Client: The target is an RNA polymerase ECF-type sigma factor from Marinilabiliales: MNALEKELVISFRNGNQKAFELIFKAYYKRLCSYAITFLHQKETTEDLVKDMFLRMWEKRGEFNITTSLSGYLFKSTRNACLNYLSREKEKNRLISDNEINLANLHVDQHSGHDYPVANLIEQELEVKIRGEVDKLPQQCKEIFKLSRFEDLSHRQIAKQLNISENTVKVQIYRALSKLRVALKPYLPILIIQAIAQL

The starting design is an 80-residue minibinder: SKGSPNYILLEALFEPIVERLKKMMKSAINSKNEKAYEITSGLIKIFADQYEGFGMNDKAKELRQLRKDFKKMWEEKIAQ

Predicted structure:
Amino acid sequence: MNALEKELVISFRNGNQKAFELIFKAYYKRLCSYAITFLHQKETTEDLVKDMFLRMWEKRGEFNITTSLSGYLFKSTRNACLNYLSREKEKNRLISDNEINLANLHVDQHSGHDYPVANLIEQELEVKIRGEVDKLPQQCKEIFKLSRFEDLSHRQIAKQLNISENTVKVQIYRALSKLRVALKPYLPILIIQAIAQL
Amino acid sequence: SKGSPNYILLEALFEPIVERLKKMMKSAINSKNEKAYEITSGLIKIFADQYEGFGMNDKAKELRQLRKDFKKMWEEKIAQ
Repeated sequence: MNALEKELVISFRNGNQKAFELIFKAYYKRLCSYAITFLHQKETTEDLVKDMFLRMWEKRGEFNITTSLSGYLFKSTRNACLNYLSREKEKNRLISDNEINLANLHVDQHSGHDYPVANLIEQELEVKIRGEVDKLPQQCKEIFKLSRFEDLSHRQIAKQLNISENTVKVQIYRALSKLRVALKPYLPILIIQAIAQL
Repeated sequence: SKGSPNYILLEALFEPIVERLKKMMKSAINSKNEKAYEITSGLIKIFADQYEGFGMNDKAKELRQLRKDFKKMWEEKIAQ
């Protein structure tokens, strides 16, 4: 944990409301983007993350971490999500034990479509992706924007820029390779979500 | 659409994994390794289902067809 983070945590523990606001602003959307991969419901996710921060504030005098603030917050969020899911699972078992419940027997293969992991993170992803695209080398950036944001085919791009289709393909691959580095932190969340949907 | 954040995210992160799964499957088939074949086929299904969950139905259909093509190749190889 760096020196700035340590000072922020100490201030928060001592009841500094501005320190709490800074921590909240820095992490709230990221924690919601993480929690949605477990809960799949926007309002439930937001409530759970807000409740976690409220409990942190209430117990701030006892707040003591030796690792990173980020690591603590993501671990606490994960634990809160798993506890919530455990309670929901128990409620569903009790319903099934008492009577046949058609809502519990249905196979829902489209729940991810209405509230995918990206519903809450889509705005953050858009900003992140556009920022990384703006950093690309000029030709790579231009080709990627034409392909993804203006929806031109490889052939159309090649004709417009007077280059080969193979050059277009190579430059799109380069763009995605650079984006992959920046987007790597999202991969564990996507894998966990994919496994959980089995 | 190809410009959406979800599409770019999954394309950037999943496509290299899918290419590795294709190589693993070819190796499993050539060596007649049934355990490797079954695990790799299951992983391809997982990624197809994930694409479908994000509304990327064309990508999901492509992976499901790939899985069927590998099943045919496996059955032909085992029959040798």

Where do they meet?

Consultant: On a mostly helical target surface. The binder's first helix sets Ile8, Leu9 and Leu13 against hydrophobic target residues, including Phe144, Leu183 and Leu187, near the positively charged Arg148 and Arg180. Its second helix covers target Ile191, Ala194 and Leu198. All structures here are computed, and every gain, loss or neutral result is likewise an estimate, not a measurement.

Client: What does the first step, Pro16Asp, do?

Consultant: The modelled interaction gets much stronger. Proline in the first helix rests against target Arg180, whereas aspartate forms salt bridges with both Arg180 and Lys184. The pose shifts, and binder Glu15 also pairs with Arg180. Charge complementarity probably helps, and removing a proline may also favor the helix. This design becomes the reference for the next comparison.

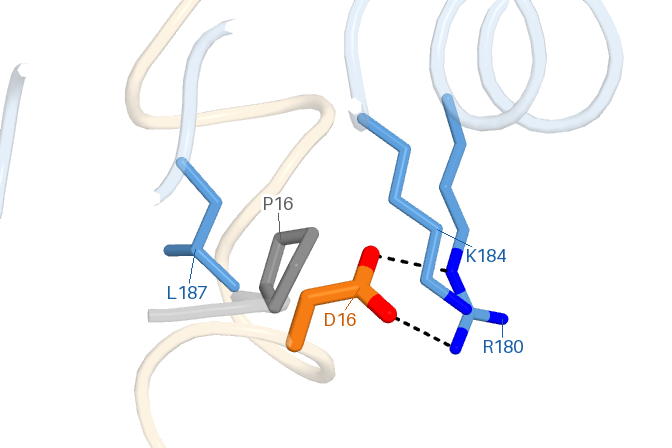
Pro16Asp beside target Arg180, Lys184 and Leu187, with the old binder laid onto the new pose, the old side chain gray, the new one orange and target residues blue. These views use one predicted model apiece and draw its polar contacts as dashes; the discussion ignores those that don't recur across predictions.

Client: What about Ala12Val?

Consultant: Predicted strength holds level, so alanine stays. Alanine touches target Leu179, while valine also reaches Leu176, Arg180 and Leu183. Binder Ile8 and Leu13 lose some packing, which may cancel the gain.

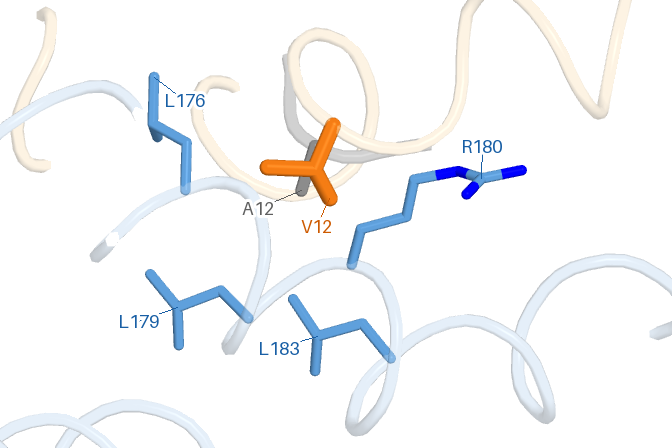
Ala12Val among target Leu176, Leu179, Arg180 and Leu183.

Client: And Gln50Leu, in the second helix?

Consultant: It makes little computed difference and is not kept. In the reference, glutamine only grazes target Gln197, and leucine finds no lasting partner for its hydrophobic side chain.

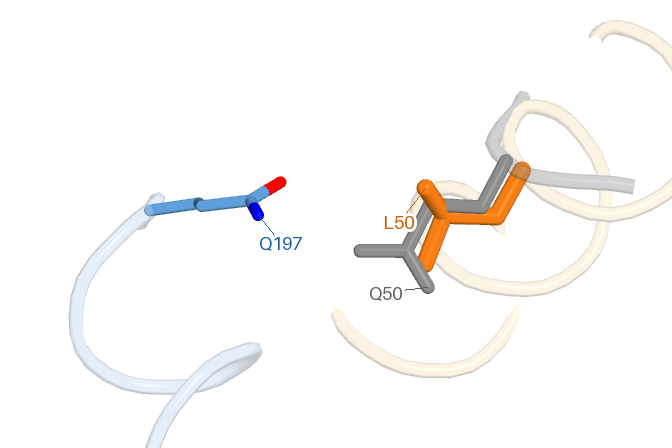
Gln50Leu near target Gln197.

Client: How does Ala12Glu fare?

Consultant: The modelled interaction gets weaker. Glutamate trades target Leu179 for Leu176 and a backbone hydrogen bond to Arg180, while binder Ile8 loses target Phe144 and Phe149. A longer, charged side chain probably fits poorly among these leucines.

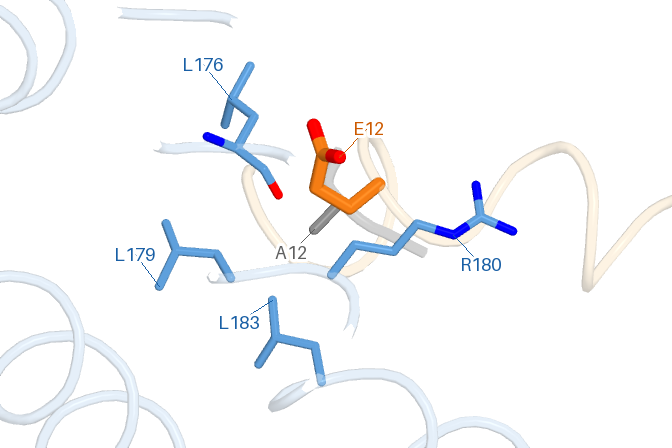
Ala12Glu with target Leu176, Leu179, Arg180 and Leu183.

Client: What happens with Leu43Phe?

Consultant: The prediction is essentially unchanged, and so leucine remains. Either side chain lies against target Ala194, Ile195 and Leu198 from the second helix, so the ring seems to add little to an already covered hydrophobic patch.

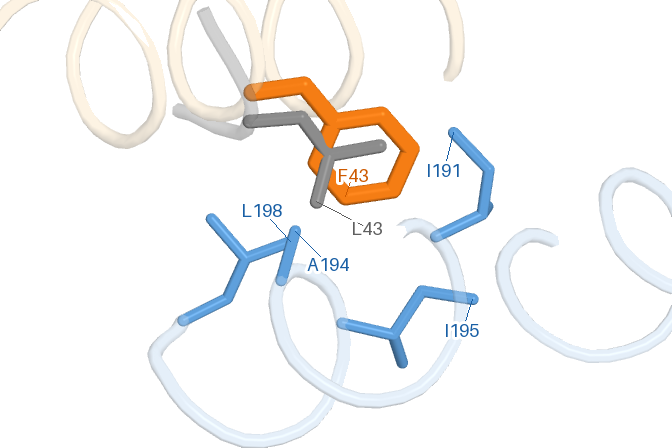
Leu43Phe facing target Ile191, Ala194, Ile195 and Leu198.

Client: And Ala12Tyr?

Consultant: That leaves the modelled interaction much weaker. Tyrosine keeps target Leu179, adds Phe144 and Leu176, and hydrogen-bonds to Arg148. However, binder Ile8 loses Phe144 and binder Glu11 loses Leu176. The bulky ring appears to win its contacts by displacing its neighbors.

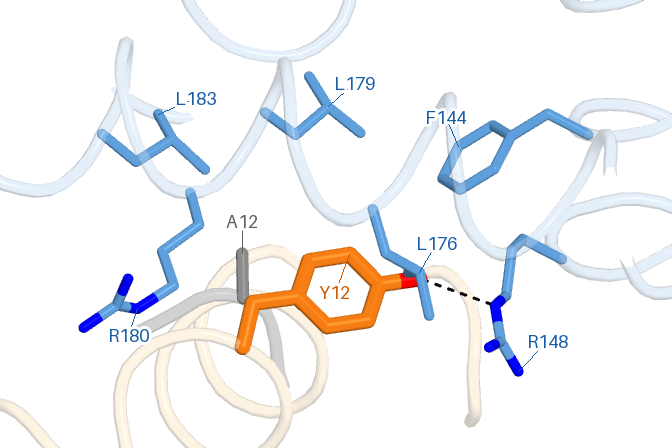
Ala12Tyr amid target Phe144, Arg148, Leu176, Leu179, Arg180 and Leu183.

Client: What does Ala12Leu give?

Consultant: A weaker predicted interaction. Leucine extends beyond alanine's Leu179 contact to the same target residues as valine, but binder Pro5, Ile8 and Leu13 all lose packing. Taken together, these variants suggest room for valine and little more.

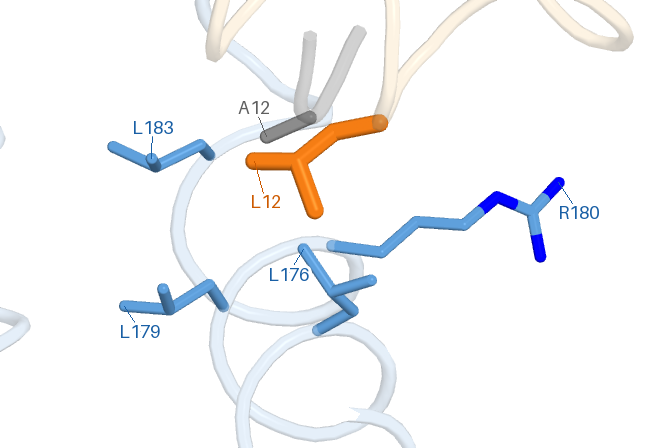
Ala12Leu against target Leu176, Leu179, Arg180 and Leu183.

Client: How about Ile17Glu?

Consultant: Computed strength stays about the same, and the reference stands. Glutamate lies against target Leu187 as isoleucine does, although binder Asp16 loses packing with target Lys184. Its methylene groups may supply the contact while the charge stays exposed.

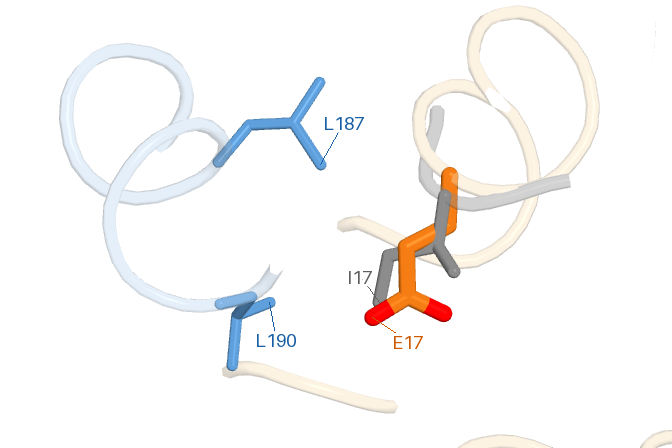
Ile17Glu near target Leu187 and Leu190.

Client: What comes of Asn6Gln?

Consultant: This step is neutral in the prediction and is set aside. Asparagine, early in the first helix, merely brushes target Leu125, and the longer glutamine makes no stable contact.

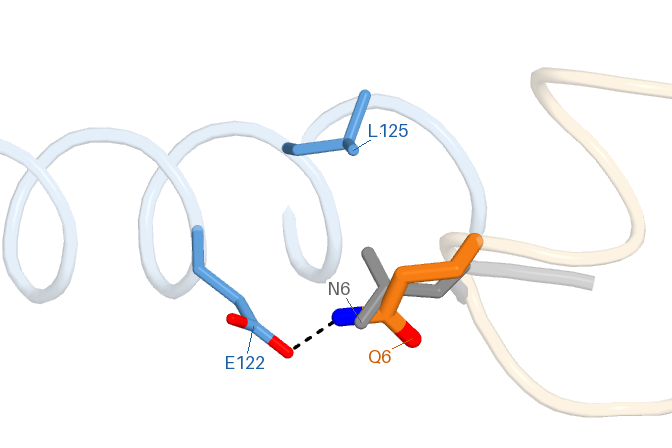
Asn6Gln beside target Glu122 and Leu125.

Client: And Met24His, farther along that helix?

Consultant: The modelled interaction gets stronger. Methionine touches target Leu94, while histidine meets both Leu94 and Arg93. A polar ring may suit this mixed surface, though binder Asp16, Ile17 and Arg20 lose some packing, so the contacts explain the gain only partly. The reference now carries Pro16Asp/Met24His.

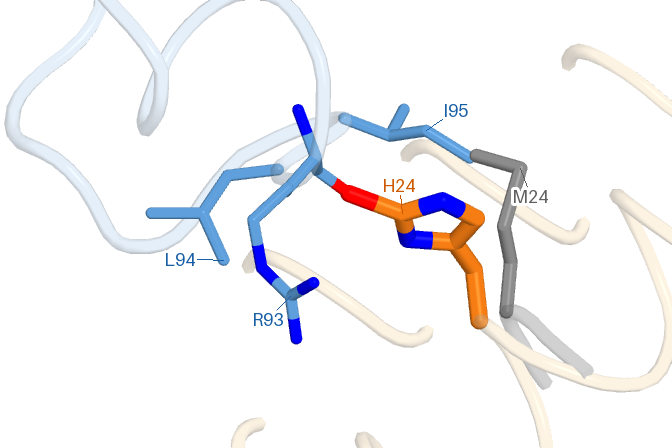
Met24His with target Arg93, Leu94 and Ile95.

Client: What does Leu13Trp do?

Consultant: It weakens the predicted interaction. Leucine already sits among target Arg180, Leu183, Lys184 and Leu187. Tryptophan adds Tyr186, Leu190 and a hydrogen bond to the Arg180 backbone, but binder Pro5, Leu9 and Ala12 give up existing contacts. Despite some new packing elsewhere, the ring probably disturbs a close fit.

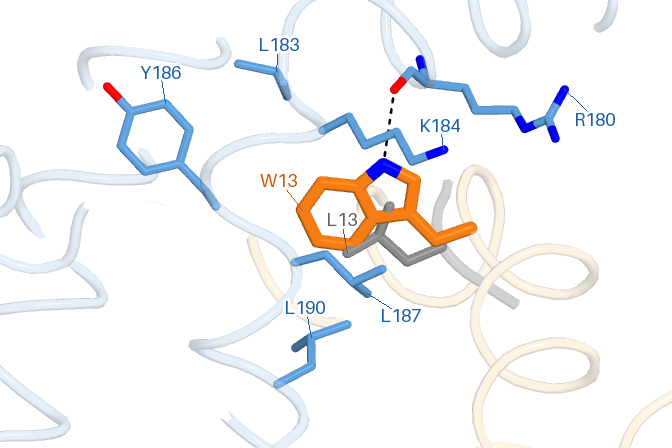
Leu13Trp among target Arg180, Leu183, Lys184, Tyr186, Leu187 and Leu190.

Client: How does Arg20Lys compare?

Consultant: It comes out about even in predicted strength, so arginine stays. Both side chains skim target Leu187 and Ile191, and lysine also brushes Asn98. The mutation preserves the charge at a position with little contact.

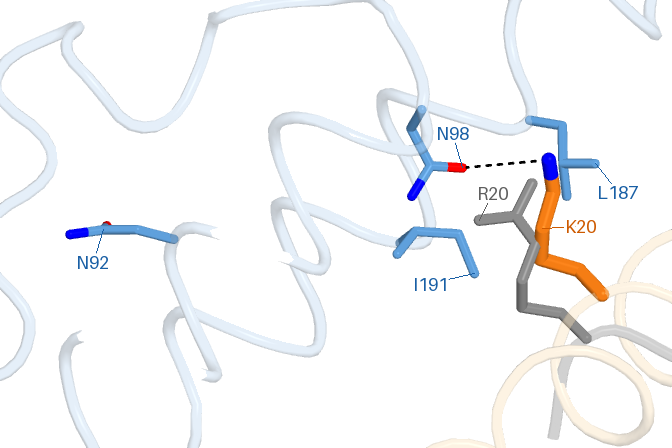
Arg20Lys near target Asn92, Asn98, Leu187 and Ile191.

Client: And Tyr7Lys?

Consultant: Here the modelled interaction weakens. Tyrosine has only a glancing contact with target Arg148, and lysine has no steady partner. Binder Lys2 and Gly3 lose their hold on Arg148, and Ile8 loses target Phe144. Extra positive charge near that arginine may unsettle the binder's N-terminal end.

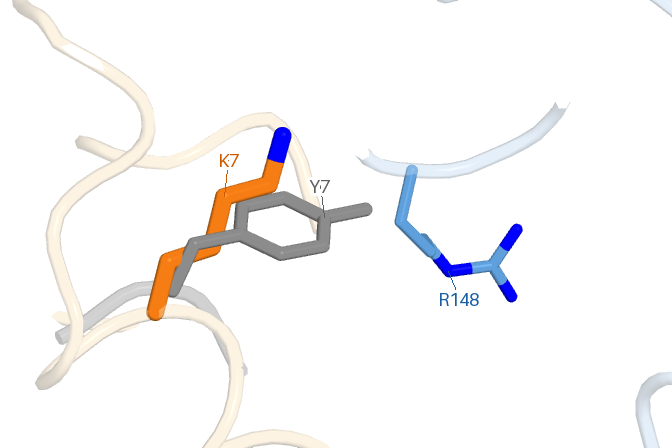
Tyr7Lys beside target Arg148.

Client: What about Ile39Met, in the second helix?

Consultant: Predicted binding hardly moves, and the mutation is not carried forward. Isoleucine just reaches target Leu198, whereas methionine lies against Arg87, Glu90, Lys91 and Leu94. Those mostly charged, flexible partners may offer a hydrophobic side chain little reward.

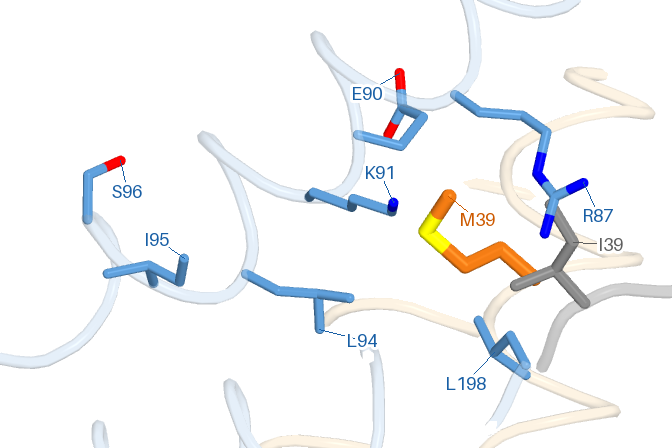
Ile39Met with target residues including Arg87, Glu90, Lys91, Leu94 and Leu198.

Client: How does Ile8Phe turn out?

Consultant: The computed interaction gets weaker. Phenylalanine keeps isoleucine's contacts with target Ile129, Phe144 and Arg148 and adds Phe149, but the backbone hydrogen bond between binder Gly3 and Arg148 disappears. The ring may shift that loop, at a cost that a new salt bridge from binder Lys2 to target Asp151 does not repay.

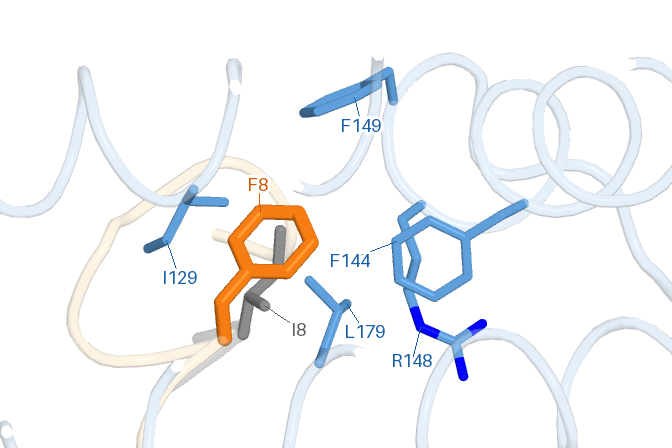
Ile8Phe among target Ile129, Phe144, Arg148, Phe149 and Leu179.

Client: Which design is best overall?

Consultant: Pro16Asp/Met24His, whose modelled interaction is much stronger than the starting design's and whose interface is confidently predicted. Its sequence is: SKGSPNYILLEALFEDIVERLKKHMKSAINSKNEKAYEITSGLIKIFADQYEGFGMNDKAKELRQLRKDFKKMWEEKIAQ

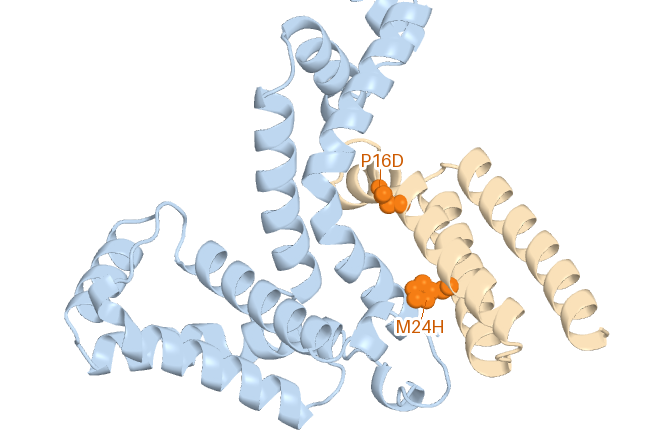
The whole final complex, with the target pale blue, the binder pale orange and the Pro16Asp/Met24His side chains as orange spheres.

Client: So what does this target want from a binder?

Consultant: The predictions favor a hydrophobic core bordered by acidic residues. Binder Pro5, Ile8, Leu9, Leu10 and Leu13 supply the first helix's packing, while Leu43, Ile46 and Phe47 cover the target between Leu190 and Leu198. Binder Glu11 pairs with target Arg148, Glu15 with Arg180, and Asp16, the source of the largest predicted gain, with Arg180 and Lys184. Histidine is favored over methionine at binder position 24, beside target Arg93 and Leu94.

They also favor keeping binder position 12 small and preserving the backbone hydrogen bond from Gly3 to target Arg148. They disfavor phenylalanine at 8, tryptophan at 13, lysine at 7, and leucine, glutamate or especially tyrosine at 12. The mutations tried at 6, 17, 20, 39, 43 and 50 make little difference. In the core, a larger side chain can touch more of the target and still weaken the modelled interaction, apparently because of what its neighbors lose.